# Side-chain substitutions in a minibinder against the Thoeris protein ThsB

A surface that mixes aromatic and aliphatic side chains with charged ones poses a double problem: a binder has to cover the nonpolar groups without cutting the nearby charges off from water or a partner. The site considered here is such a surface, on the Thoeris protein ThsB, a TIR-like domain-containing protein from Alphaproteobacteria. The binder is a helical miniprotein of 63 residues. All structures and binding effects described here are computed, and none is measured.

Target sequence: MTYDVFISHAWSYSERYEGVIRLLDTASQNLPWFSYRDYSVPRNEPIVAPNEAVRVSVLKGKLKEQIRQASCVIVPAGMYVTERFWIQAEIDIALNAFAYPKPIIGIRRRSQQRTPVELEQQANTMVNWNSSSLALAINEVCR

Starting binder sequence: SRRALLERMFRAFLADMEETVREWLARRDPDGRLRPLTPEQLRATARQARIHFYAHVLGRPAQ

Predicted starting complex, target first:
Amino acid sequence: MTYDVFISHAWSYSERYEGVIRLLDTASQNLPWFSYRDYSVPRNEPIVAPNEAVRVSVLKGKLKEQIRQASCVIVPAGMYVTERFWIQAEIDIALNAFAYPKPIIGIRRRSQQRTPVELEQQANTMVNWNSSSLALAINEVCR
Amino acid sequence: SRRALLERMFRAFLADMEETVREWLARRDPDGRLRPLTPEQLRATARQARIHFYAHVLGRPAQ
Repeated sequence: MTYDVFISHAWSYSERYEGVIRLLDTASQNLPWFSYRDYSVPRNEPIVAPNEAVRVSVLKGKLKEQIRQASCVIVPAGMYVTERFWIQAEIDIALNAFAYPKPIIGIRRRSQQRTPVELEQQANTMVNWNSSSLALAINEVCR
Repeated sequence: SRRALLERMFRAFLADMEETVREWLARRDPDGRLRPLTPEQLRATARQARIHFYAHVLGRPAQ
């Protein structure tokens, strides 16, 4: 089955984002029932009128469209600690912008003993840094 | 010039994004205070502004 996912990364393509991609790829290679599509990359549509102001509200609309296409949102806990303010904007869209909240999966590094309380309160589930655990969580929240 | 126009557009977008971040933080602040962004927050905001400006104005992948 192919799952539509959005990885919350504060619009950066950090090492944590790339690490989550590697976990998803590994799960696809090892689990016959699992494949995914990544909606975390913006669809590039140039603004035709270059003298028009580009506004944050317009770009939030683009972000909402990316999240709308996803069935769940994956939040790396380390990203939440270092990029909290930006990651929280993506979480707020997931929880409040649609008819039904998008499920949120928090994922932590193996060595990470604690997770931010706010992320644990908002996430449907927290998983460790493991490809099978991530894939199973995606299946469970997207069923 | 086209370069000068894009630079003005980027500076305007960056200012809009910085103000948006300050207001968002103020709504989450217990006292509702509009606080200056820290140097780390300014760097993160500038990075995000560049990524989204290039993606939506120039039609390029984020860097």

Each round makes substitutions in the baseline, meaning the best binder so far, and compares the variant with it. The first baseline is the starting design, which the modelling cannot place reliably on the target.

1. The complex of the target and the binder bearing phenylalanine 13 to aspartate and glutamine 48 to methionine is predicted to be looser than with the baseline. The first helix trades an aromatic ring for a charge, and the second trades an amide for a nonpolar chain. Neither design has a dependable placement, so contacts cannot explain the loss.

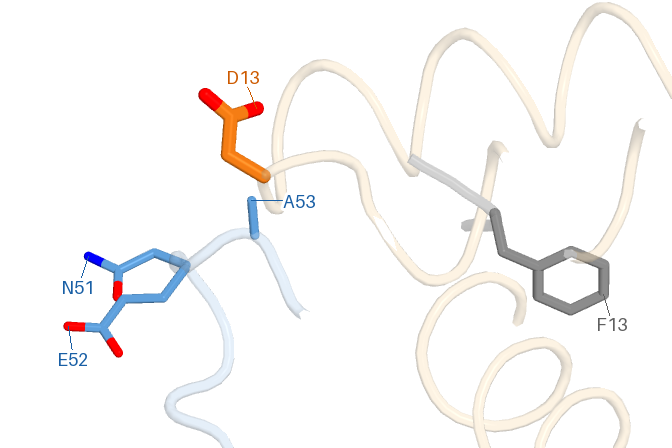
Phenylalanine 13 to aspartate, with the old binder laid onto the new pose, the old side chain gray, the new one orange, and target Asn51, Glu52 and Ala53 blue. These views use one predicted model apiece and draw its polar contacts as dashes; a bond that most other predictions lack is treated as absent in the text.

2. Against the baseline, glutamate 40 to aspartate with proline 61 to alanine is predicted to lose on binding. One substitution shortens an acid in the second helix, and the other frees the backbone of the terminal loop. Both could make the binder less ordered, but no reliable contacts support that inference.

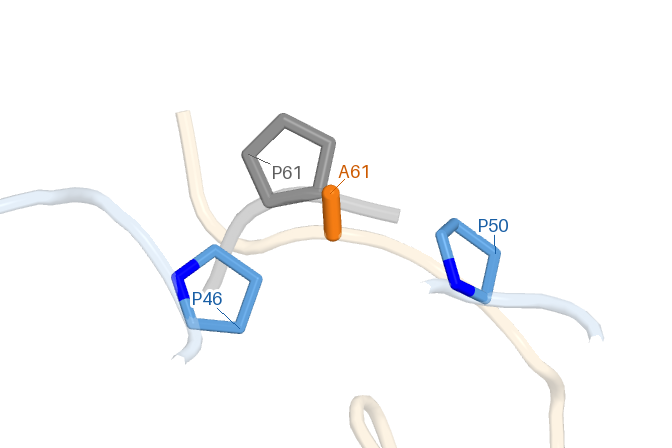
Proline 61 to alanine near target Pro46 and Pro50, with the old binder overlaid on the new pose.

3. Against the target, the histidine 56 to isoleucine variant is expected to perform worse than the baseline. A ring capable of hydrogen bonding gives way to a branched hydrocarbon late in the second helix. The binder's position remains uncertain, and so does the cause.

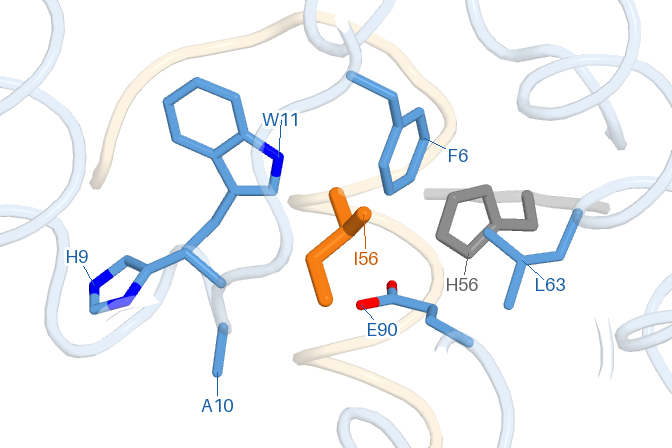
Histidine 56 to isoleucine in overlay, with target residues including His9, Trp11 and Leu63.

4. Checked in silico, valine 57 to isoleucine with alanine 62 to glycine looks like a downgrade. The second helix gains a little bulk and the terminal loop loses a methyl group. With no settled interface, neither change can be tied to the result.

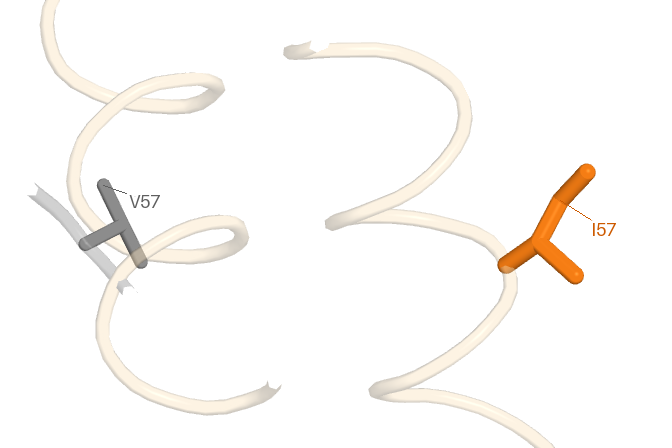
Valine 57 to isoleucine in overlay, with no target residue close enough to be drawn.

5. Of the baseline and the histidine 52 to methionine variant, the better predicted binder is the baseline. A flexible thioether replaces a polar ring in the second helix, and the binder still finds no definite orientation.

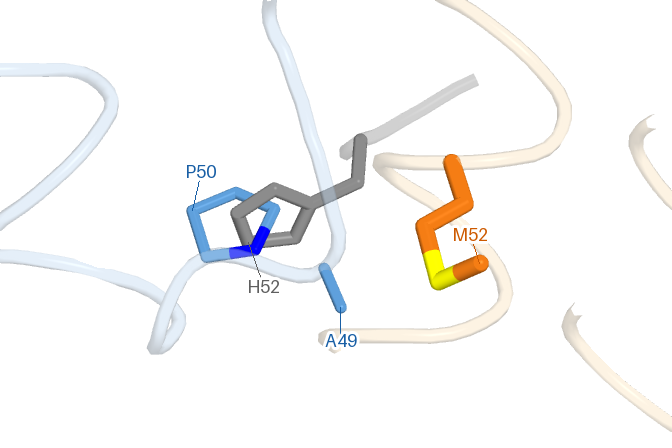
Histidine 52 to methionine near target Ala49 and Pro50, with the binders superimposed.

6. Tryptophan 24 to tyrosine appears inconsequential for predicted binding. The variant does take up a defined position, with Tyr24 of its first helix resting against target Phe85 and Gln88. That contact brings no clear advantage, and the starting design remains the baseline.

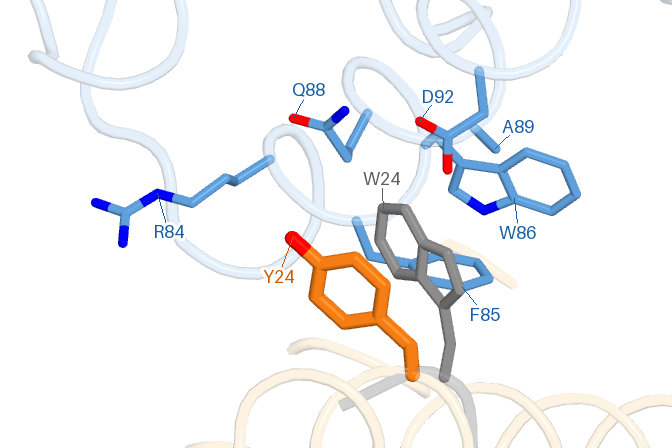
Tryptophan 24 to tyrosine, with target residues including Arg84, Phe85, Trp86 and Gln88.

7. With alanine 44 to valine, the modelled complex is likely looser than with the baseline. Valine branches close to the backbone and generally suits a helix less well than alanine. That may matter in the second helix, though there are no trustworthy contacts to examine.

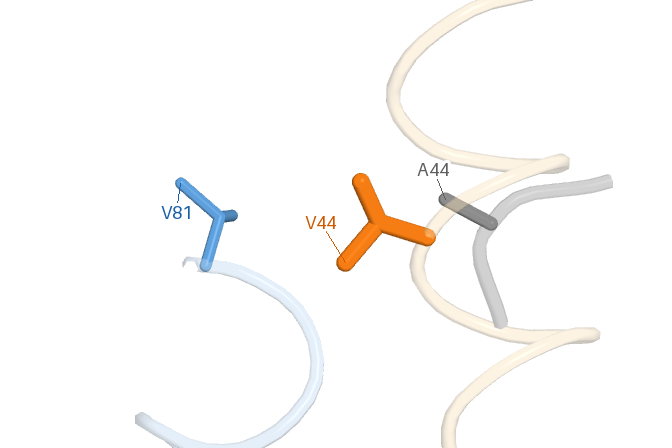
Alanine 44 to valine in overlay, near target Val81.

8. Against the baseline, leucine 25 to phenylalanine with valine 57 to leucine likely loses on computed binding. Each helix receives a larger hydrophobic side chain. The added surface does not settle the binder on the target, and the two effects cannot be separated.

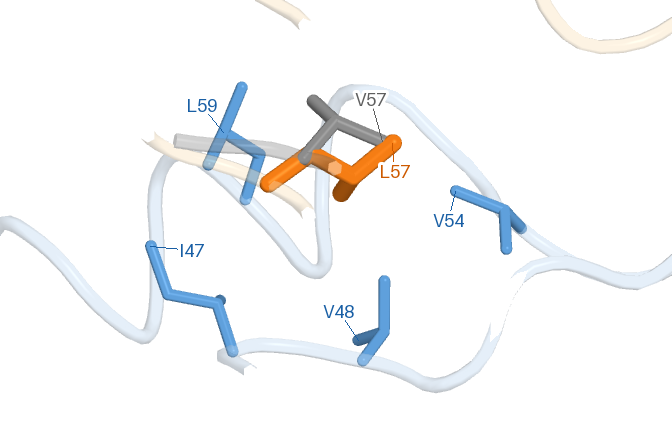
Valine 57 to leucine in overlay, with target Ile47, Val48, Val54 and Leu59.

9. The variant carrying leucine 5 to glutamate and glutamate 40 to tyrosine is predicted to perform worse than the baseline. The first helix gains an acid, while the second exchanges one for an aromatic ring. The binding geometry stays unresolved and offers no explanation.

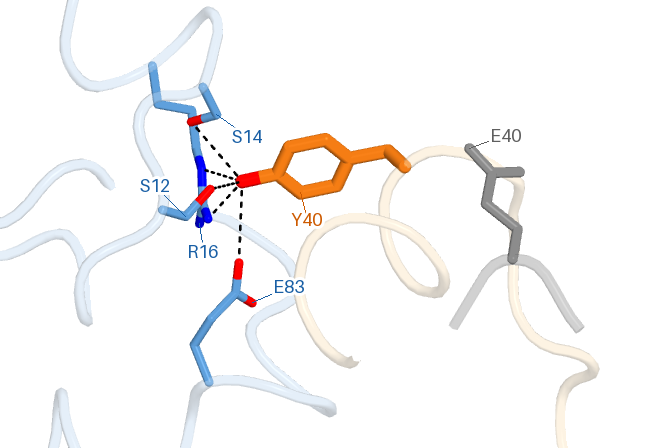
Glutamate 40 to tyrosine in overlay, with target Ser12, Ser14, Arg16 and Glu83.

10. Evaluated in silico, methionine 9 to arginine with aspartate 16 to asparagine looks like a step down for binding. Both substitutions make the first helix more positive. Whether charge causes the loss is unclear, since neither complex is well defined.

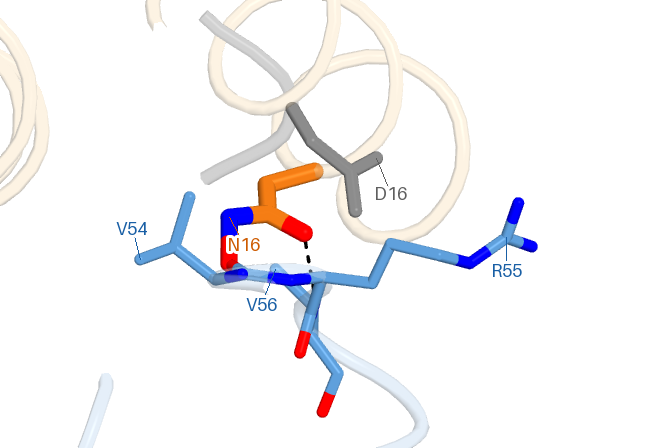
Aspartate 16 to asparagine, with target Val54, Arg55 and Val56.

11. Between the baseline and the glutamine 48 to tryptophan variant, the baseline is expected to bind better. A bulky indole replaces the amide in the middle of the second helix, but it establishes no dependable contact with the target.

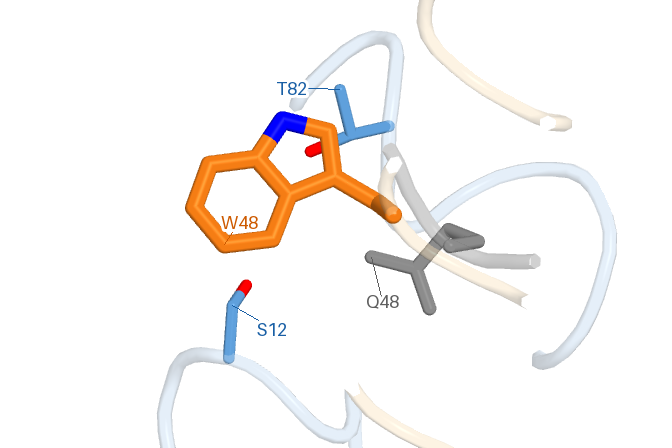
Glutamine 48 to tryptophan near target Ser12 and Thr82, with the binders superimposed.

12. Phenylalanine 13 to leucine with arginine 47 to lysine appears detrimental to predicted binding. The pair keeps a hydrophobic residue in the first helix and a positive charge in the second. Placement is again too uncertain to suggest a cause, and the starting design stays as the baseline.

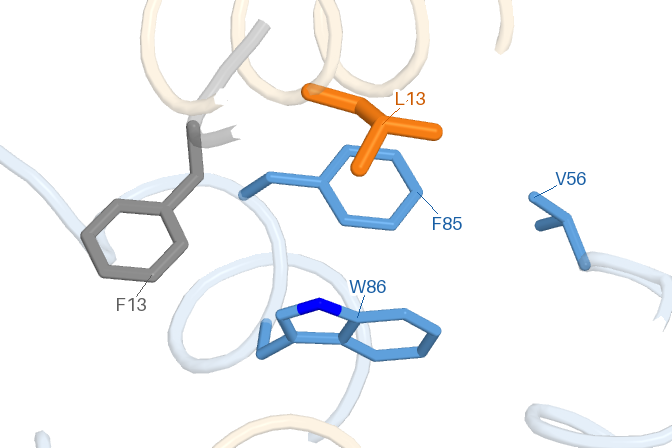
Phenylalanine 13 to leucine in overlay, with target Val56, Phe85 and Trp86.

13. The complex with the binder bearing glutamine 48 to aspartate is predicted to be tighter than with the baseline. The previously unplaced binder now has a defined position, with Asp48 against target Trp86. A short carboxylate can accept a hydrogen bond from an indole NH, so a compact polar group may suit this spot. That reading fits the poorer results for tryptophan and, in a paired substitution, methionine. The Asp48 variant becomes the baseline.

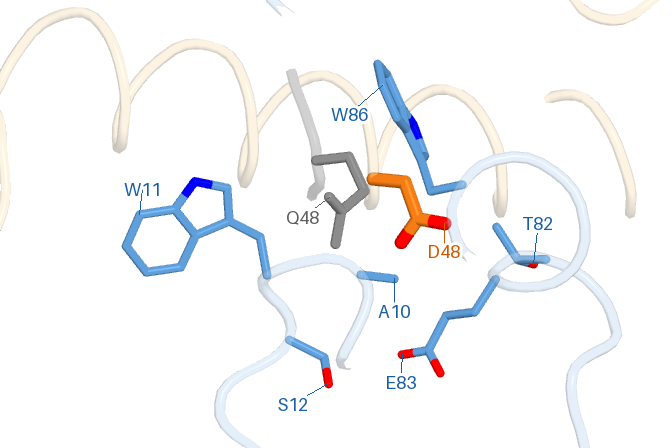
Glutamine 48 to aspartate, with target residues including Trp11, Ser12, Thr82 and Trp86.

14. Against the baseline, threonine 20 to alanine with tryptophan 24 to phenylalanine is predicted to win on binding by a large margin. In the first helix, Thr20 touches target Phe85, whereas Ala20 also reaches target Val56. Phe24 keeps the contacts of Trp24 with target Phe85 and Gln88 and adds target Arg84 and Glu118. Elsewhere, binder Leu25 and Gln41 meet target Val81, and binder Arg28 meets target Glu118. The smaller side chains may let the helix seat more closely, although neither substitution can be credited alone. Both are carried forward.

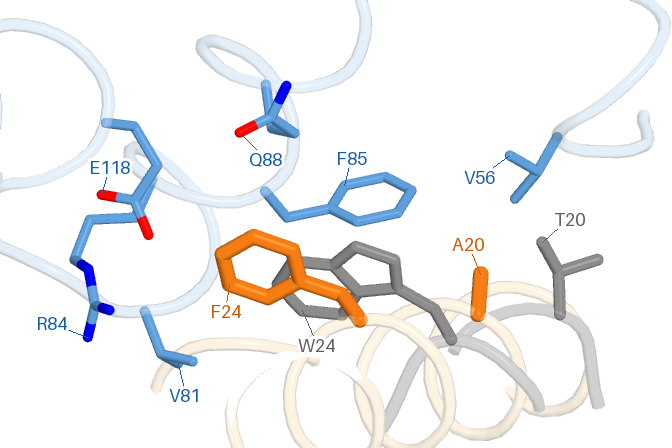
Tryptophan 24 to phenylalanine and threonine 20 to alanine, with target Val56, Val81, Arg84, Phe85, Gln88 and Glu118.

15. Against the target, the phenylalanine 24 to leucine variant is expected to perform far worse than the baseline. Leu24 still touches target Phe85 and Gln88 but no longer reaches Arg84 or Glu118. The binder shifts, its Leu25 and Gln41 leave target Val81, and its Arg28 comes off target Glu118. Hydrophobicity alone seems insufficient here, and the reach and flat face of the phenyl ring probably support the neighboring contacts. Phe24 is retained.

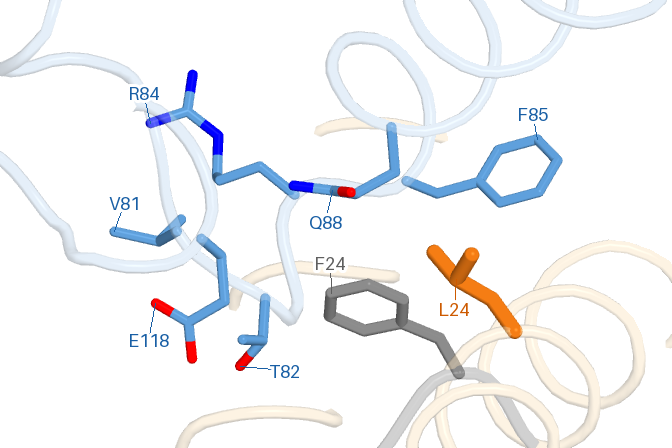
Phenylalanine 24 to leucine, with target residues including Arg84, Phe85, Gln88 and Glu118.

16. Checked in silico, phenylalanine 13 to leucine on its own looks like a major downgrade. Phe13 lies against target Val54, Arg55, Val56 and Leu59, and Leu13 loses Val56 from that set. The binder moves and its Asp48 gains packing against target Trp86, but its Phe24 and Arg28 lose target Glu118 and its Leu25 loses target Val81. The ring may therefore fill this largely aliphatic patch in a way that also aligns the far end of the helix. The baseline keeps Phe13.

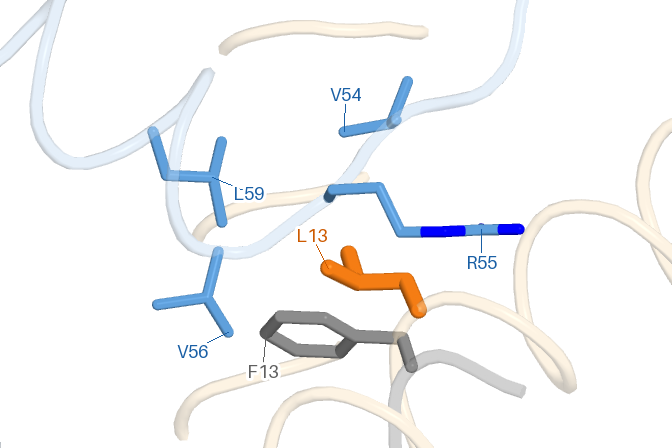
Phenylalanine 13 to leucine, with target Val54, Arg55, Val56 and Leu59.

17. Of the baseline and the glycine 59 to lysine variant, the better predicted binder is the baseline, by a wide margin. Gly59, in the loop after the second helix, only grazes target Asn44, Glu45 and Pro46, and Lys59 merely brushes Glu45 despite their opposite charges. Farther away, binder Phe24 and Arg28 lose target Glu118, and binder Gln41 loses target Val81. The local contacts do not explain so large a loss. Glycine may allow a turn at the helix end that lysine makes less readily, and it stays in the baseline.

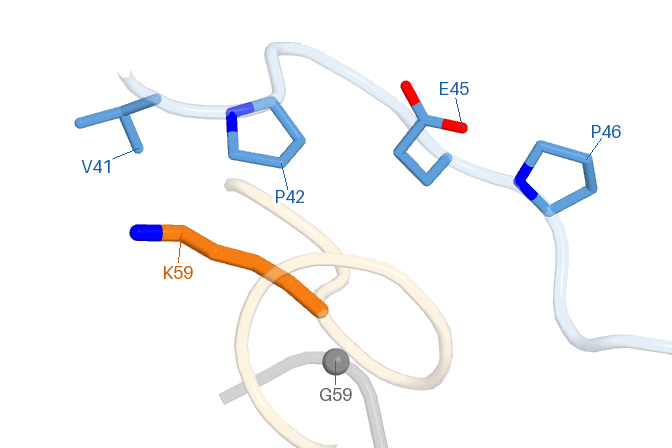
Glycine 59 to lysine, with target Val41, Pro42, Glu45 and Pro46.

18. Phenylalanine 24 to aspartate with glutamate 40 to alanine appears strongly detrimental to predicted binding. Of the ring's target partners, Asp24 keeps only Phe85, and it brings its negative charge close to target Asp92. The binder shifts, and its His52 gains a hydrogen bond to the backbone of target Ala10, while its Phe13, Leu25 and Arg28 lose target Val56, Val81 and Glu118, respectively. Position 40 has no persistent target contact in either form. Loss of the ring and charge repulsion are thus the likelier causes, though the pair does not isolate them. Neither substitution is kept.

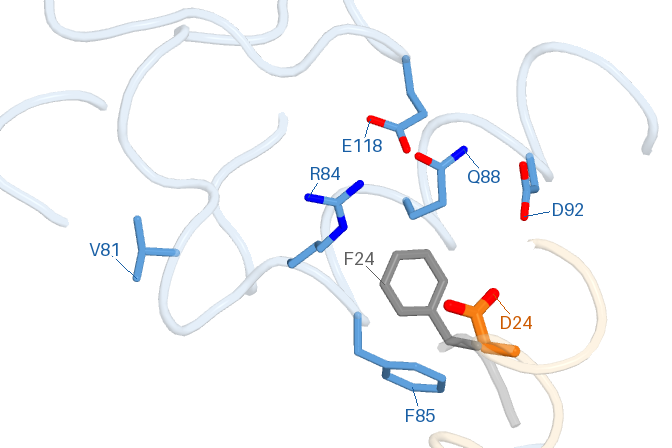
Phenylalanine 24 to aspartate, with target residues including Phe85, Asp92 and Glu118.

The best design overall is that of round 14, which combines threonine 20 to alanine, tryptophan 24 to phenylalanine and glutamine 48 to aspartate. It is predicted to bind far better than the starting design, and its interface is modelled with confidence.

Final binder sequence: SRRALLERMFRAFLADMEEAVREFLARRDPDGRLRPLTPEQLRATARDARIHFYAHVLGRPAQ

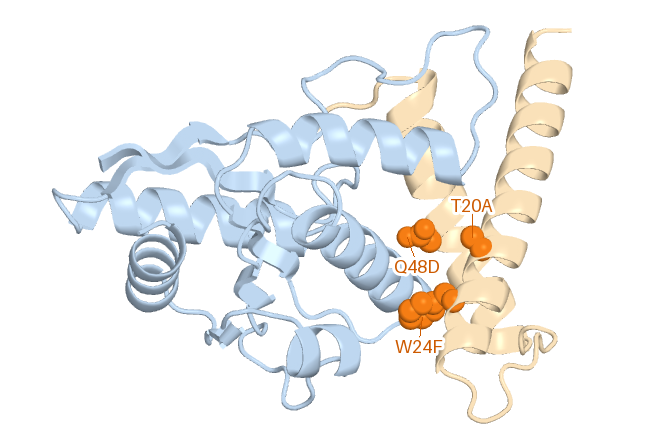
The whole final complex, with the target pale blue, the binder pale orange and the side chains that differ from the start as orange spheres.

For this target, the predictions favor a first helix with a nonpolar face anchored by phenylalanines: Phe13 on the target patch of Val54, Val56 and Leu59, and Phe24 against target Arg84, Phe85, Gln88 and Glu118. Between them, binder Met17 meets target Val56, Thr82 and Trp86, while the small Ala20 and Val21 cover target Phe85. Complementary charges flank this face, with salt bridges from binder Asp16 to target Arg55 and from binder Arg28 to target Glu118, although neither is tested alone.

On the second helix, the predictions favor a short hydrogen-bond acceptor at position 48, where aspartate rests on target Thr82 and bonds to target Trp86 in the final model. Binder His52 lies against target Leu59 and Trp86, and binder His56 against target Trp11, Ile47 and Leu59, with a backbone hydrogen bond to Ile47. Glycine is preferred to lysine at binder position 59.

The predictions disfavor leucine in place of either anchoring phenylalanine and, probably, an acid at position 24 near target Asp92. In the poorly placed starting design, they also disfavor valine at 44, tryptophan at 48, methionine at 52 and isoleucine at 56, which suggests that shape and well-placed polar groups matter more here than added hydrophobicity.